# Antibody substitutions against a Lactobacillus SH3b domain

Our target was an SH3b domain-containing protein from Lactobacillus psittaci.

Target sequence: MPRFDISVNEILKVTNKQGLKVYSSPNGDGKLTGQVLPYGSSWKVSRELNNGYLWLKVGTNQWIIGYENELNK

Starting antibody Fv, with the heavy chain (HC) and light chain (LC) each numbered sequentially: VH: EVQLVESGGGLVQPDGSLRLSCAVSGYSVGSIPNMNWIRQTPGKGLEWVASVIGSSTKFYNPSVKGRITISRDGSKNTFYLQMNSLRAEDTAVYYCAKPSYRSMSAGFAVWGQGTLVTVSS VL: DIQLTQSPSSLSASVGDRVTITCRASKSISDSYGNFLNWYQQKPGRAPKLLIYAASKLQSGVPSRFSGSGSGTDFTLTISSLQPEDFATYYCQQDYDSPYTFGQGTKVEIK

Modelled complex:
């Protein structure tokens, strides 16, 4: 599995109709913050970290799991 | 449901160029996905060609590195495989494929139907 | 590169038989994140179909007669009771390290 951690300047459009749950960190110790990125919203992504899951940083202590944006409904 | 449709295959001469397309439906390419190209020679096995993971991180089989570029166009919901300096050994059916799960250990769960590329000698 | 060698290359079996196919990796394809070995079924003129991922996890919609096991370098696909629709070619594939590689295939034919 190719692991990487890179800085980016990309836009994430939320395509999961239930929104995207936000985690405080990109590892097993990360907790749900209670924030949900709403369907249809757009967020700047500053970091992409692949450590077994593809994590996308949308702010300080704000991470989402990239594959969740591929889920339908 | 996620569906993948390849196109752009055909007959091409050695040293020629060809661009394959992978049209995606059922999700937005701008969701920063994992996409892969796999080829299969007639009557032989499967060979991984290229991957893009996230927005810009790309990996290539050494056998094609320098001649092949994977890219995407979010406005067209489409991935591309640009193939240059084609050789006879590049003759194959080309598939695009992706995992549908969150783990890098998820395998390729969704495949297109394939598009045939023939490089004549 | 990680080479995958399947055994046997082909086999003949009857409906109802238990079929076992092995895949051996040239180096370990397991770590703390899991086992990076997947199994596919392919019929002529069709794309491969994922059966098993992460060595032992059954893909959605795949019959429970298919199972996978193994870790490290040695992996097994088992069909507990072969059905008429199971005559196909089976491939293992590793997604541990680039370049991702496939086994040479095992053709399962009607006896």
């Amino acid at each position: 599995m190719p692991r990487f951690d890179i800085s980016v300047n990309e836009i994430l459009k939320v395509t999961n109709k239930q929104g995207l749950k936000v985690y405080s960190s990109p590892n097993g110790d990360g907790k749900l913050t209670g924030q949900v990125l709403p369907y249809g919203s757009s967020w700047k992504v500053s970091r992409e970290l692949n450590n077994g899951y593809l994590w996308l940083k949308v702010g300080t202590n704000q991470w989402i799991i990239g594959y969740e944006n591929e889920l339908n409904k | 449901e996620v569906q993948l449709v390849e196109s752009g295959g055909g007959l091409v001469q050695p040293d020629g160029s060809l661009r394959l397309s992978c049209a995606v439906s059922g999700y937005s390419v701008g969701s920063i996905p994992n996409m892969n190209w796999i080829r299969q020679t007639p009557g032989k096995g499967l060979e991984w060609v290229a991957s893009v993971i996230g927005s810009s991180t790309k990996f290539y089989n050494p056998s094609v590195k320098g001649r092949i570029t994977i890219s995407r166009d979010g406005s067209k919901n489409t991935f591309y495989l640009q193939m240059n300096s084609l050789r006879a050994e590049d003759t194959a059916v080309y598939y695009c494929a992706k995992p549908s799960y969150r783990s890098m250990s998820a395998g390729f769960a969704v495949w297109g139907q394939g598009t045939l590329v023939t490089v004549s000698s | 590169d990680i080479q995958l060698t399947q055994s046997p290359s082909s086999l003949s079996a009857s409906v109802g038989d238990r079929v076992t196919i092995t895949c051996r990796a040239s180096k370990s394809i397991s770590d703390s994140y899991g086992n990076f070995l997947n199994w596919y079924q392919q019929k002529p003129g069709r794309a491969p179909k994922l059966l098993i991922y992460a060595a032992s996890k059954l893909q959605s919609g795949v019959p429970s007669r298919f199972s996978g096991s193994g870790s490290g370098t040695d992996f097994t696909l088992t069909i507990s009771s072969l059905q008429p629709e199971d005559f196909a070619t089976y491939y293992c594939q590793q997604d541990y390290d680039s370049p991702y590689t496939f086994g040479q295939g095992t053709k399962v034919e009607i006896k």

Every structure and outcome you will meet here was computed, and none was measured in an experiment.

## Trial 1: HC N34Q and LC Y100R

What HC N34Q and LC Y100R did to predicted binding was weaken it sharply. In the starting design, our first baseline, HC Asn34 in CDR-H1 only grazed target Glu70, while LC Tyr100 in CDR-L3 packed on target Pro2. The variant had no reliable pose. Aromatic rings stack well on proline, so losing that ring may have hurt, but we could not separate the two substitutions.

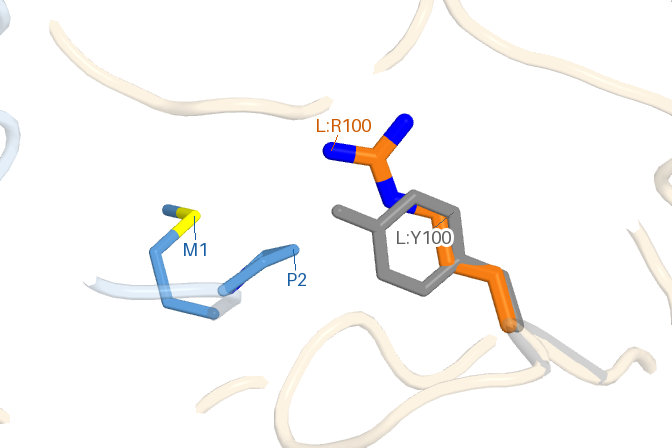
LC Y100R laid onto the baseline pose near target Met1 and Pro2, with the old side chain gray, the new one orange and target residues blue. Each close-up shows one of several predicted models, with close polar atoms joined by dashes; only those that persist from model to model count as bonds in the text.

## Trial 2: HC R102M

The binder with HC R102M was expected to bind less avidly than the baseline. HC Arg102, in CDR-H3, had only brushed target Tyr53, and with methionine the complex could not be placed confidently. So faint a contact hardly explained the loss. Methionine is long and flexible but neutral, so perhaps the positive charge mattered.

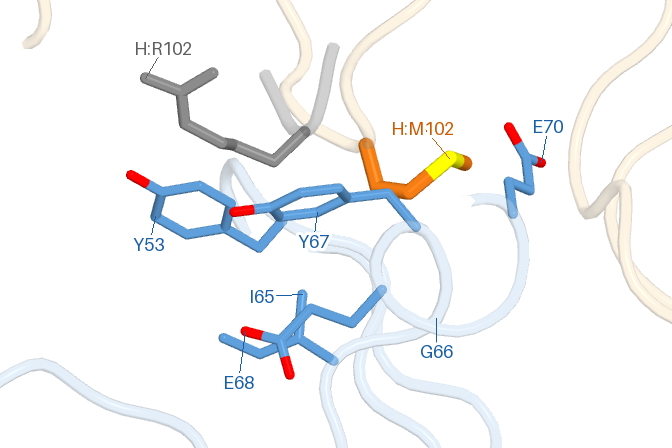
HC R102M laid onto the baseline pose near target Tyr53, Tyr67, Glu68 and Glu70.

## Trial 3: HC S31K and HC I53V

The variant with HC S31K and HC I53V, modelled with the target, seemed a much weaker binder. HC Ser31 had rested against target Asn69, and HC Ile53, in CDR-H2, against the strand residues Phe4 and Leu54 of the target. No trustworthy pose remained. Lysine may have crowded a small site, or the shorter valine may have loosened the hydrophobic packing.

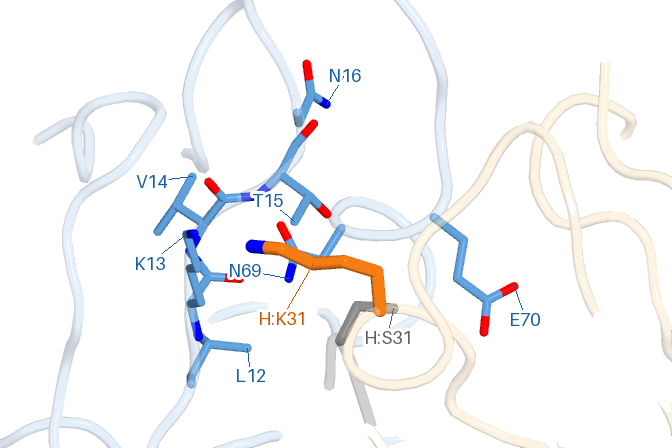
HC S31K laid onto the baseline pose near target Thr15, Asn69 and Glu70.

## Trial 4: HC R102F

When we made HC R102F, predicted binding went down. You might expect phenylalanine to turn arginine's glancing contact with target Tyr53 into ring stacking, but the pose became uncertain. As with methionine, a hydrophobic side chain apparently could not stand in for a charged one.

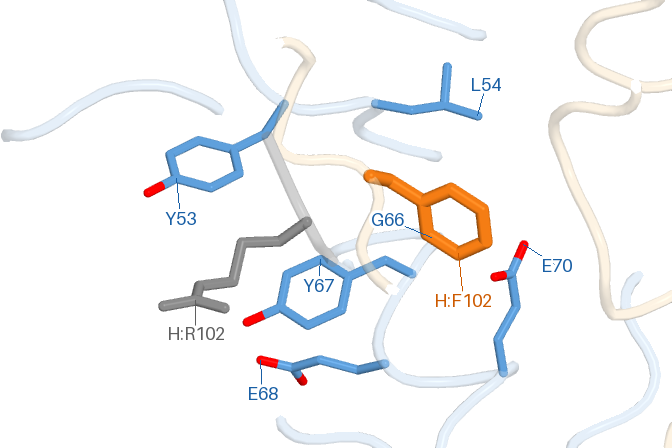
HC R102F laid onto the baseline pose near target Tyr53, Tyr67 and Glu70.

## Trial 5: HC S55D and HC F59I

Relative to the baseline, HC S55D with HC F59I lowered predicted affinity greatly. Both sit in CDR-H2. HC Ser55 had packed on target Glu10 and hydrogen-bonded to target Glu48 through backbone and side chain, while HC Phe59 had covered target Pro2 and Phe4. The variant found no dependable pose. Aspartate beside those glutamates would plausibly be repelled, and isoleucine lacks a broad aromatic face, so either could have been responsible.

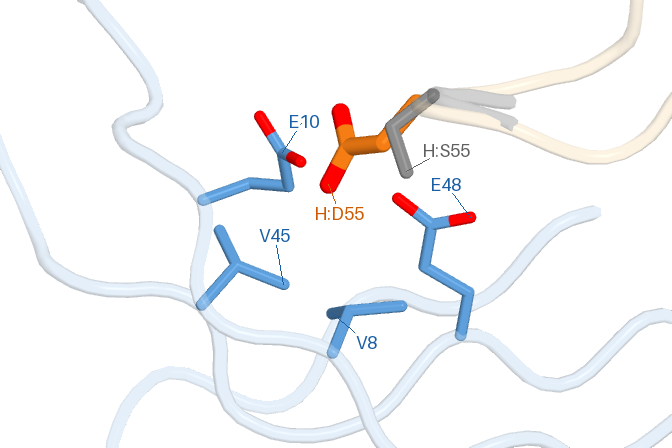
HC S55D laid onto the baseline pose near target Glu10 and Glu48.

## Trial 6: HC T57L

What HC T57L did on its own was weaken predicted binding severely. HC Thr57, also in CDR-H2, had packed on target Phe4, and leucine left us without a credible pose. A greasier residue beside phenylalanine sounds attractive, but this spot may have had room only for something compact.

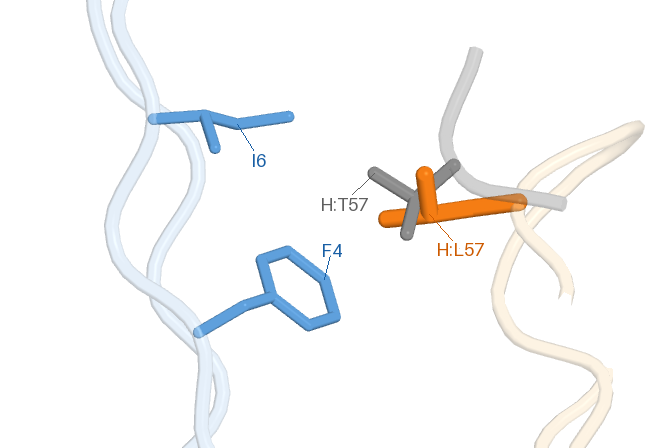
HC T57L beside target Phe4 and Ile6.

## Trial 7: HC R102K and HC S103R

The binder with HC R102K and HC S103R was predicted to bind about as avidly as the baseline, which we kept. At HC 102, a faint touch on target Tyr53 became a faint touch on target Tyr67. HC Ser103 had skimmed target Gly52 and Tyr53, and arginine skimmed only Tyr53. Little was gained or lost, and the tolerance of lysine fitted a preference for positive charge at HC 102.

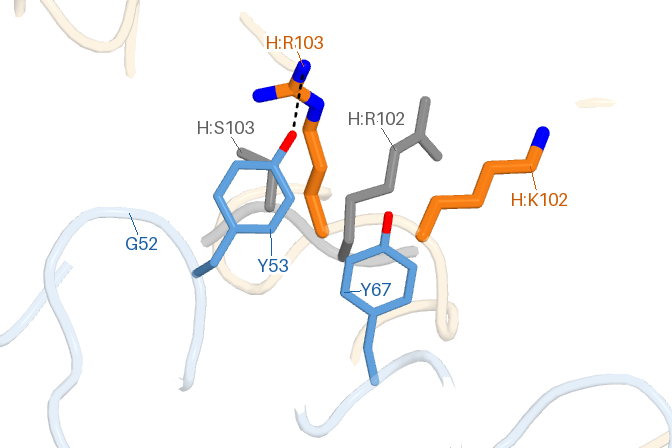
HC R102K and HC S103R beside target Gly52, Tyr53 and Tyr67.

## Trial 8: HC Y27R and HC R102M

Modelled in complex, the variant with HC Y27R and HC R102M looked like a weaker binder. HC Tyr27, in CDR-H1, had packed on target Glu70, and HC Arg102 had lain at the edge of target Tyr53. Arginine at HC 27 could in principle pair with the glutamate, but no convincing pose emerged. R102M had already been unfavorable alone, so all we learned was that Y27R did not rescue it.

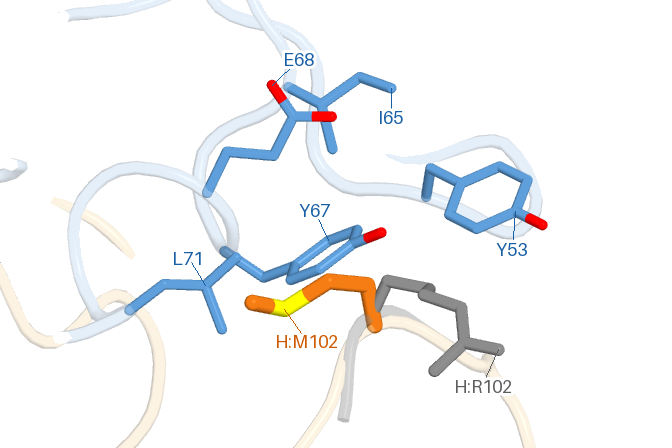
HC R102M laid onto the baseline pose near target Tyr53, Tyr67 and Glu68.

## Trial 9: HC T57L and HC R102K

When we combined HC T57L with HC R102K, predicted binding fell steeply. Threonine's packing on target Phe4 and arginine's light touch on target Tyr53 gave way to an uncertain pose. Leucine alone had caused a large loss in trial 6, which made it the likelier cause.

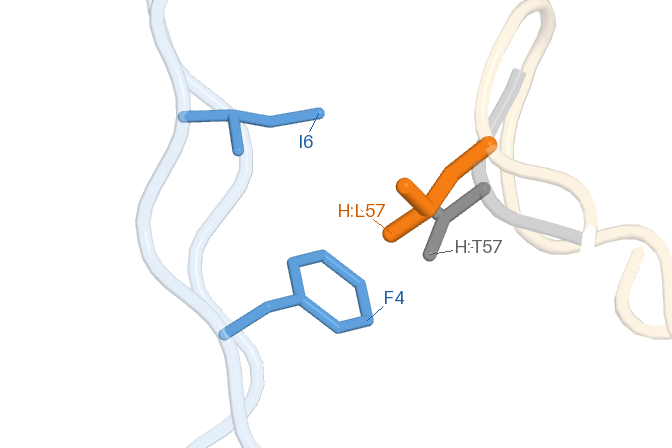
HC T57L next to target Phe4 and Ile6.

## Trial 10: HC R102V

Against the baseline, HC R102V lowered predicted affinity by a wide margin. Again arginine's marginal contact with target Tyr53 told us little, and the variant had no settled pose. Valine fared worse than methionine or phenylalanine, perhaps because it gave up reach as well as charge.

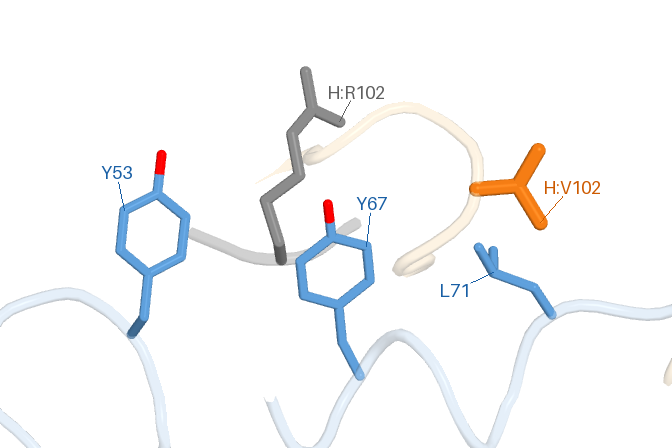
HC R102V laid onto the baseline pose near target Tyr53, Tyr67 and Leu71.

## Trial 11: HC P33T

What HC P33T did to predicted binding was strengthen it greatly, and this became our baseline. HC Pro33, in CDR-H1, had scarcely reached target Glu70. Threonine packed on target Leu54 and Gly66, and its backbone hydrogen-bonded to Glu70, in a helical stretch of the target. Remember that proline has no backbone NH to donate. Restoring that donor, along with a small side chain that fitted, probably explained the gain.

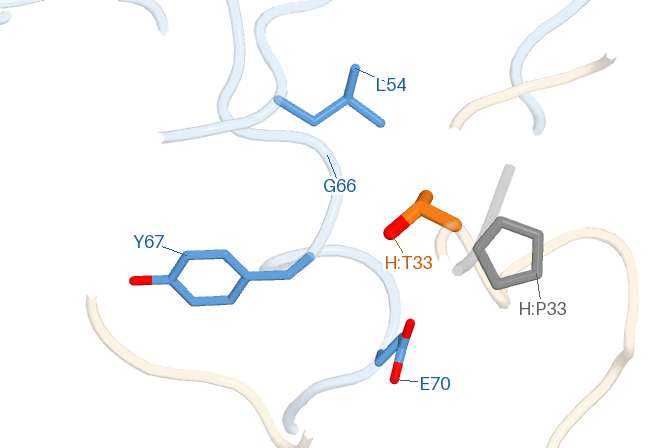
HC P33T beside target Leu54, Gly66, Tyr67 and Glu70.

## Trial 12: HC Y27L and HC S105D

The binder with HC Y27L and HC S105D was expected to bind more avidly than the baseline, so we carried both forward. In the baseline, HC Tyr27 packed on target Glu70 and Lys73, whereas leucine kept only Glu70. HC 105, in CDR-H3, made no lasting target contact as serine or aspartate. The contacts did not explain this gain, and neither substitution could be credited alone.

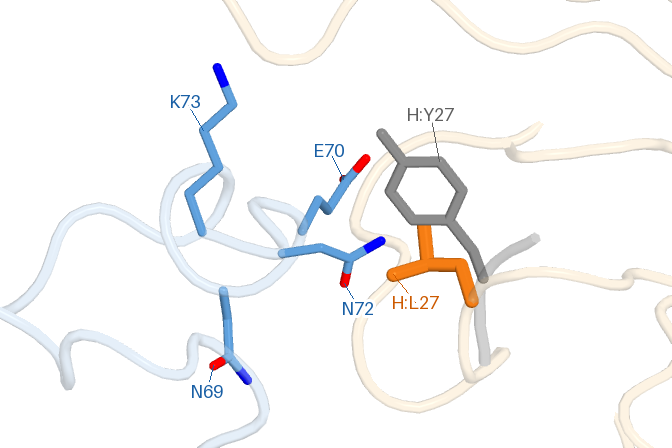
HC Y27L beside target Asn69, Glu70, Asn72 and Lys73.

## Trial 13: HC R102K and LC D95E

The modelled variant with HC R102K and LC D95E appeared to be a stronger binder, and it became the baseline. HC Arg102 had by now been just grazing target Tyr67, while lysine packed on both Tyr53 and Tyr67 of the target. Its slim chain can lie along aromatic rings while keeping the charge. LC 95, in CDR-L3, held its backbone-to-backbone hydrogen bond with target Met1 as either acid. The new packing pointed toward lysine, though it was never tested alone.

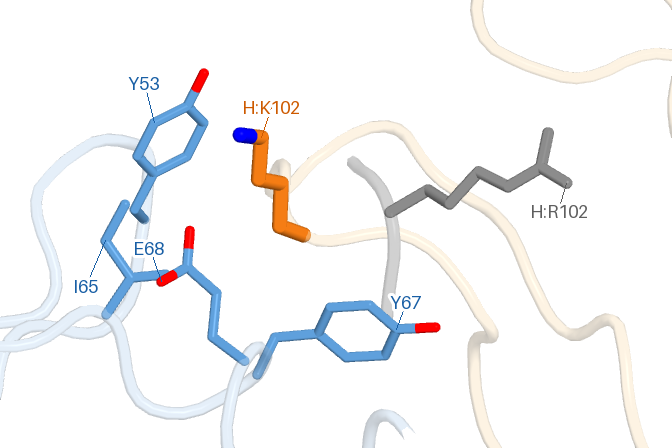
HC R102K near target Tyr53 and Tyr67, with the previous binder laid onto the new pose.

## Trial 14: HC T57I and LC D31E

When we made HC T57I and LC D31E, predicted binding dropped heavily, and the baseline stayed. Isoleucine kept threonine's packing on target Phe4 and added target Ile6. But LC Asp31, in CDR-L1, had formed a salt bridge with target Arg3, and the longer glutamate made no steady contact. LC Tyr33 traded packing on Arg3 for a hydrogen bond to it, and LC Tyr100 came off target Pro2. The loosened grip on the target's N-terminus likely mattered, though extra bulk at HC 57 could have contributed.

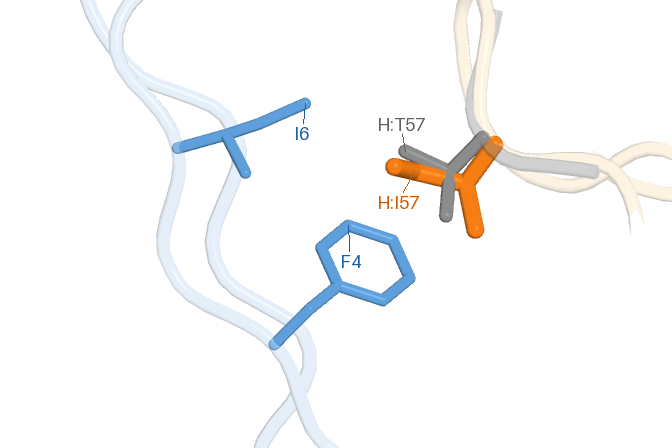
HC T57I beside target Phe4 and Ile6.

## Trial 15: HC I32H

Compared with the baseline, HC I32H lowered predicted affinity markedly and was not kept. HC Ile32, in CDR-H1, had barely met target Glu70. Histidine packed on target Leu12, Glu48 and Leu56 and hydrogen-bonded to Glu48, while LC Tyr100 gained a hydrogen bond to the backbone of target Met1. Now look at the neighbors: HC Ser31 lost its hydrogen bond to target Thr15, and HC Thr33 lost its packing on target Leu54 and Gly66. Histidine seemingly won its contacts by displacing more valuable ones.

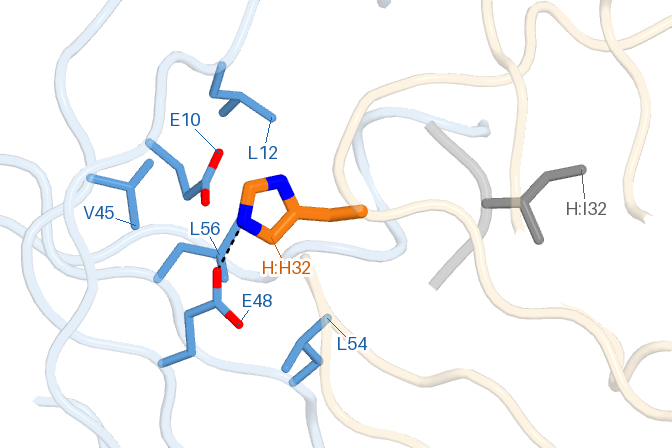
HC I32H near target Leu12, Glu48 and Leu56, with the baseline binder laid onto the new pose.

## What this target wants

The best design came from trial 13 and carried HC Y27L, P33T, R102K and S105D with LC D95E. Its interface was modelled confidently, and its predicted binding was far stronger than at the start.

Final sequence: VH: EVQLVESGGGLVQPDGSLRLSCAVSGLSVGSITNMNWIRQTPGKGLEWVASVIGSSTKFYNPSVKGRITISRDGSKNTFYLQMNSLRAEDTAVYYCAKPSYKSMDAGFAVWGQGTLVTVSS VL: DIQLTQSPSSLSASVGDRVTITCRASKSISDSYGNFLNWYQQKPGRAPKLLIYAASKLQSGVPSRFSGSGSGTDFTLTISSLQPEDFATYYCQQEYDSPYTFGQGTKVEIK

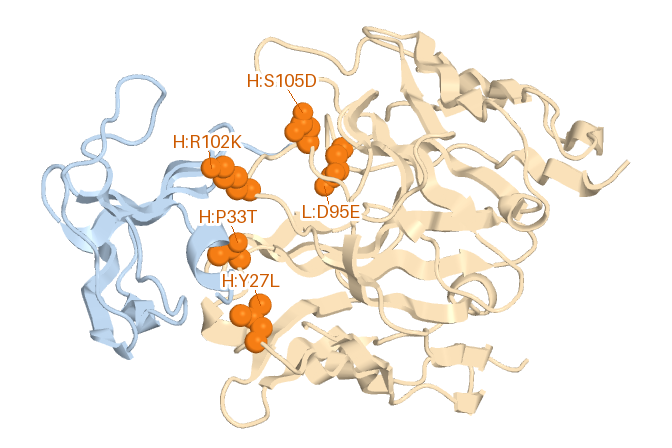
The final complex, with the target pale blue, the binder pale orange and side chains that differ from the start as orange spheres.

So what did the predictions favor? Around target Glu70, the clearest preference was threonine at HC 33, with a free backbone NH and a small side chain against target Leu54 and Gly66. HC Lys98 supplied a salt bridge to Glu70, HC Leu27 packed on it, and HC Ser31 hydrogen-bonded to target Thr15 and Asn69. Beside target Tyr53 and Tyr67, they favored a long, positive residue at HC 102, with lysine in the best design.

At the target's N-terminus, the favored design kept aromatic HC Phe59 and LC Tyr100 on Pro2, LC Asp31 and LC Tyr33 on Arg3, and CDR-L3 backbone bonds to Met1. HC Ile53 and compact HC Thr57 covered target Phe4, and small, neutral HC Ser55 bonded to target Glu48. Apart from HC 57, these positions were changed only in pairs or not at all, so their individual importance stayed uncertain.

The predictions argued against proline at HC 33, hydrophobic replacements at HC 102, leucine at HC 57 and histidine at HC 32. More tentatively, they disfavored an acid at HC 55 and a longer acid at LC 31. In these models, a new contact was worth little if the surrounding ones did not survive it.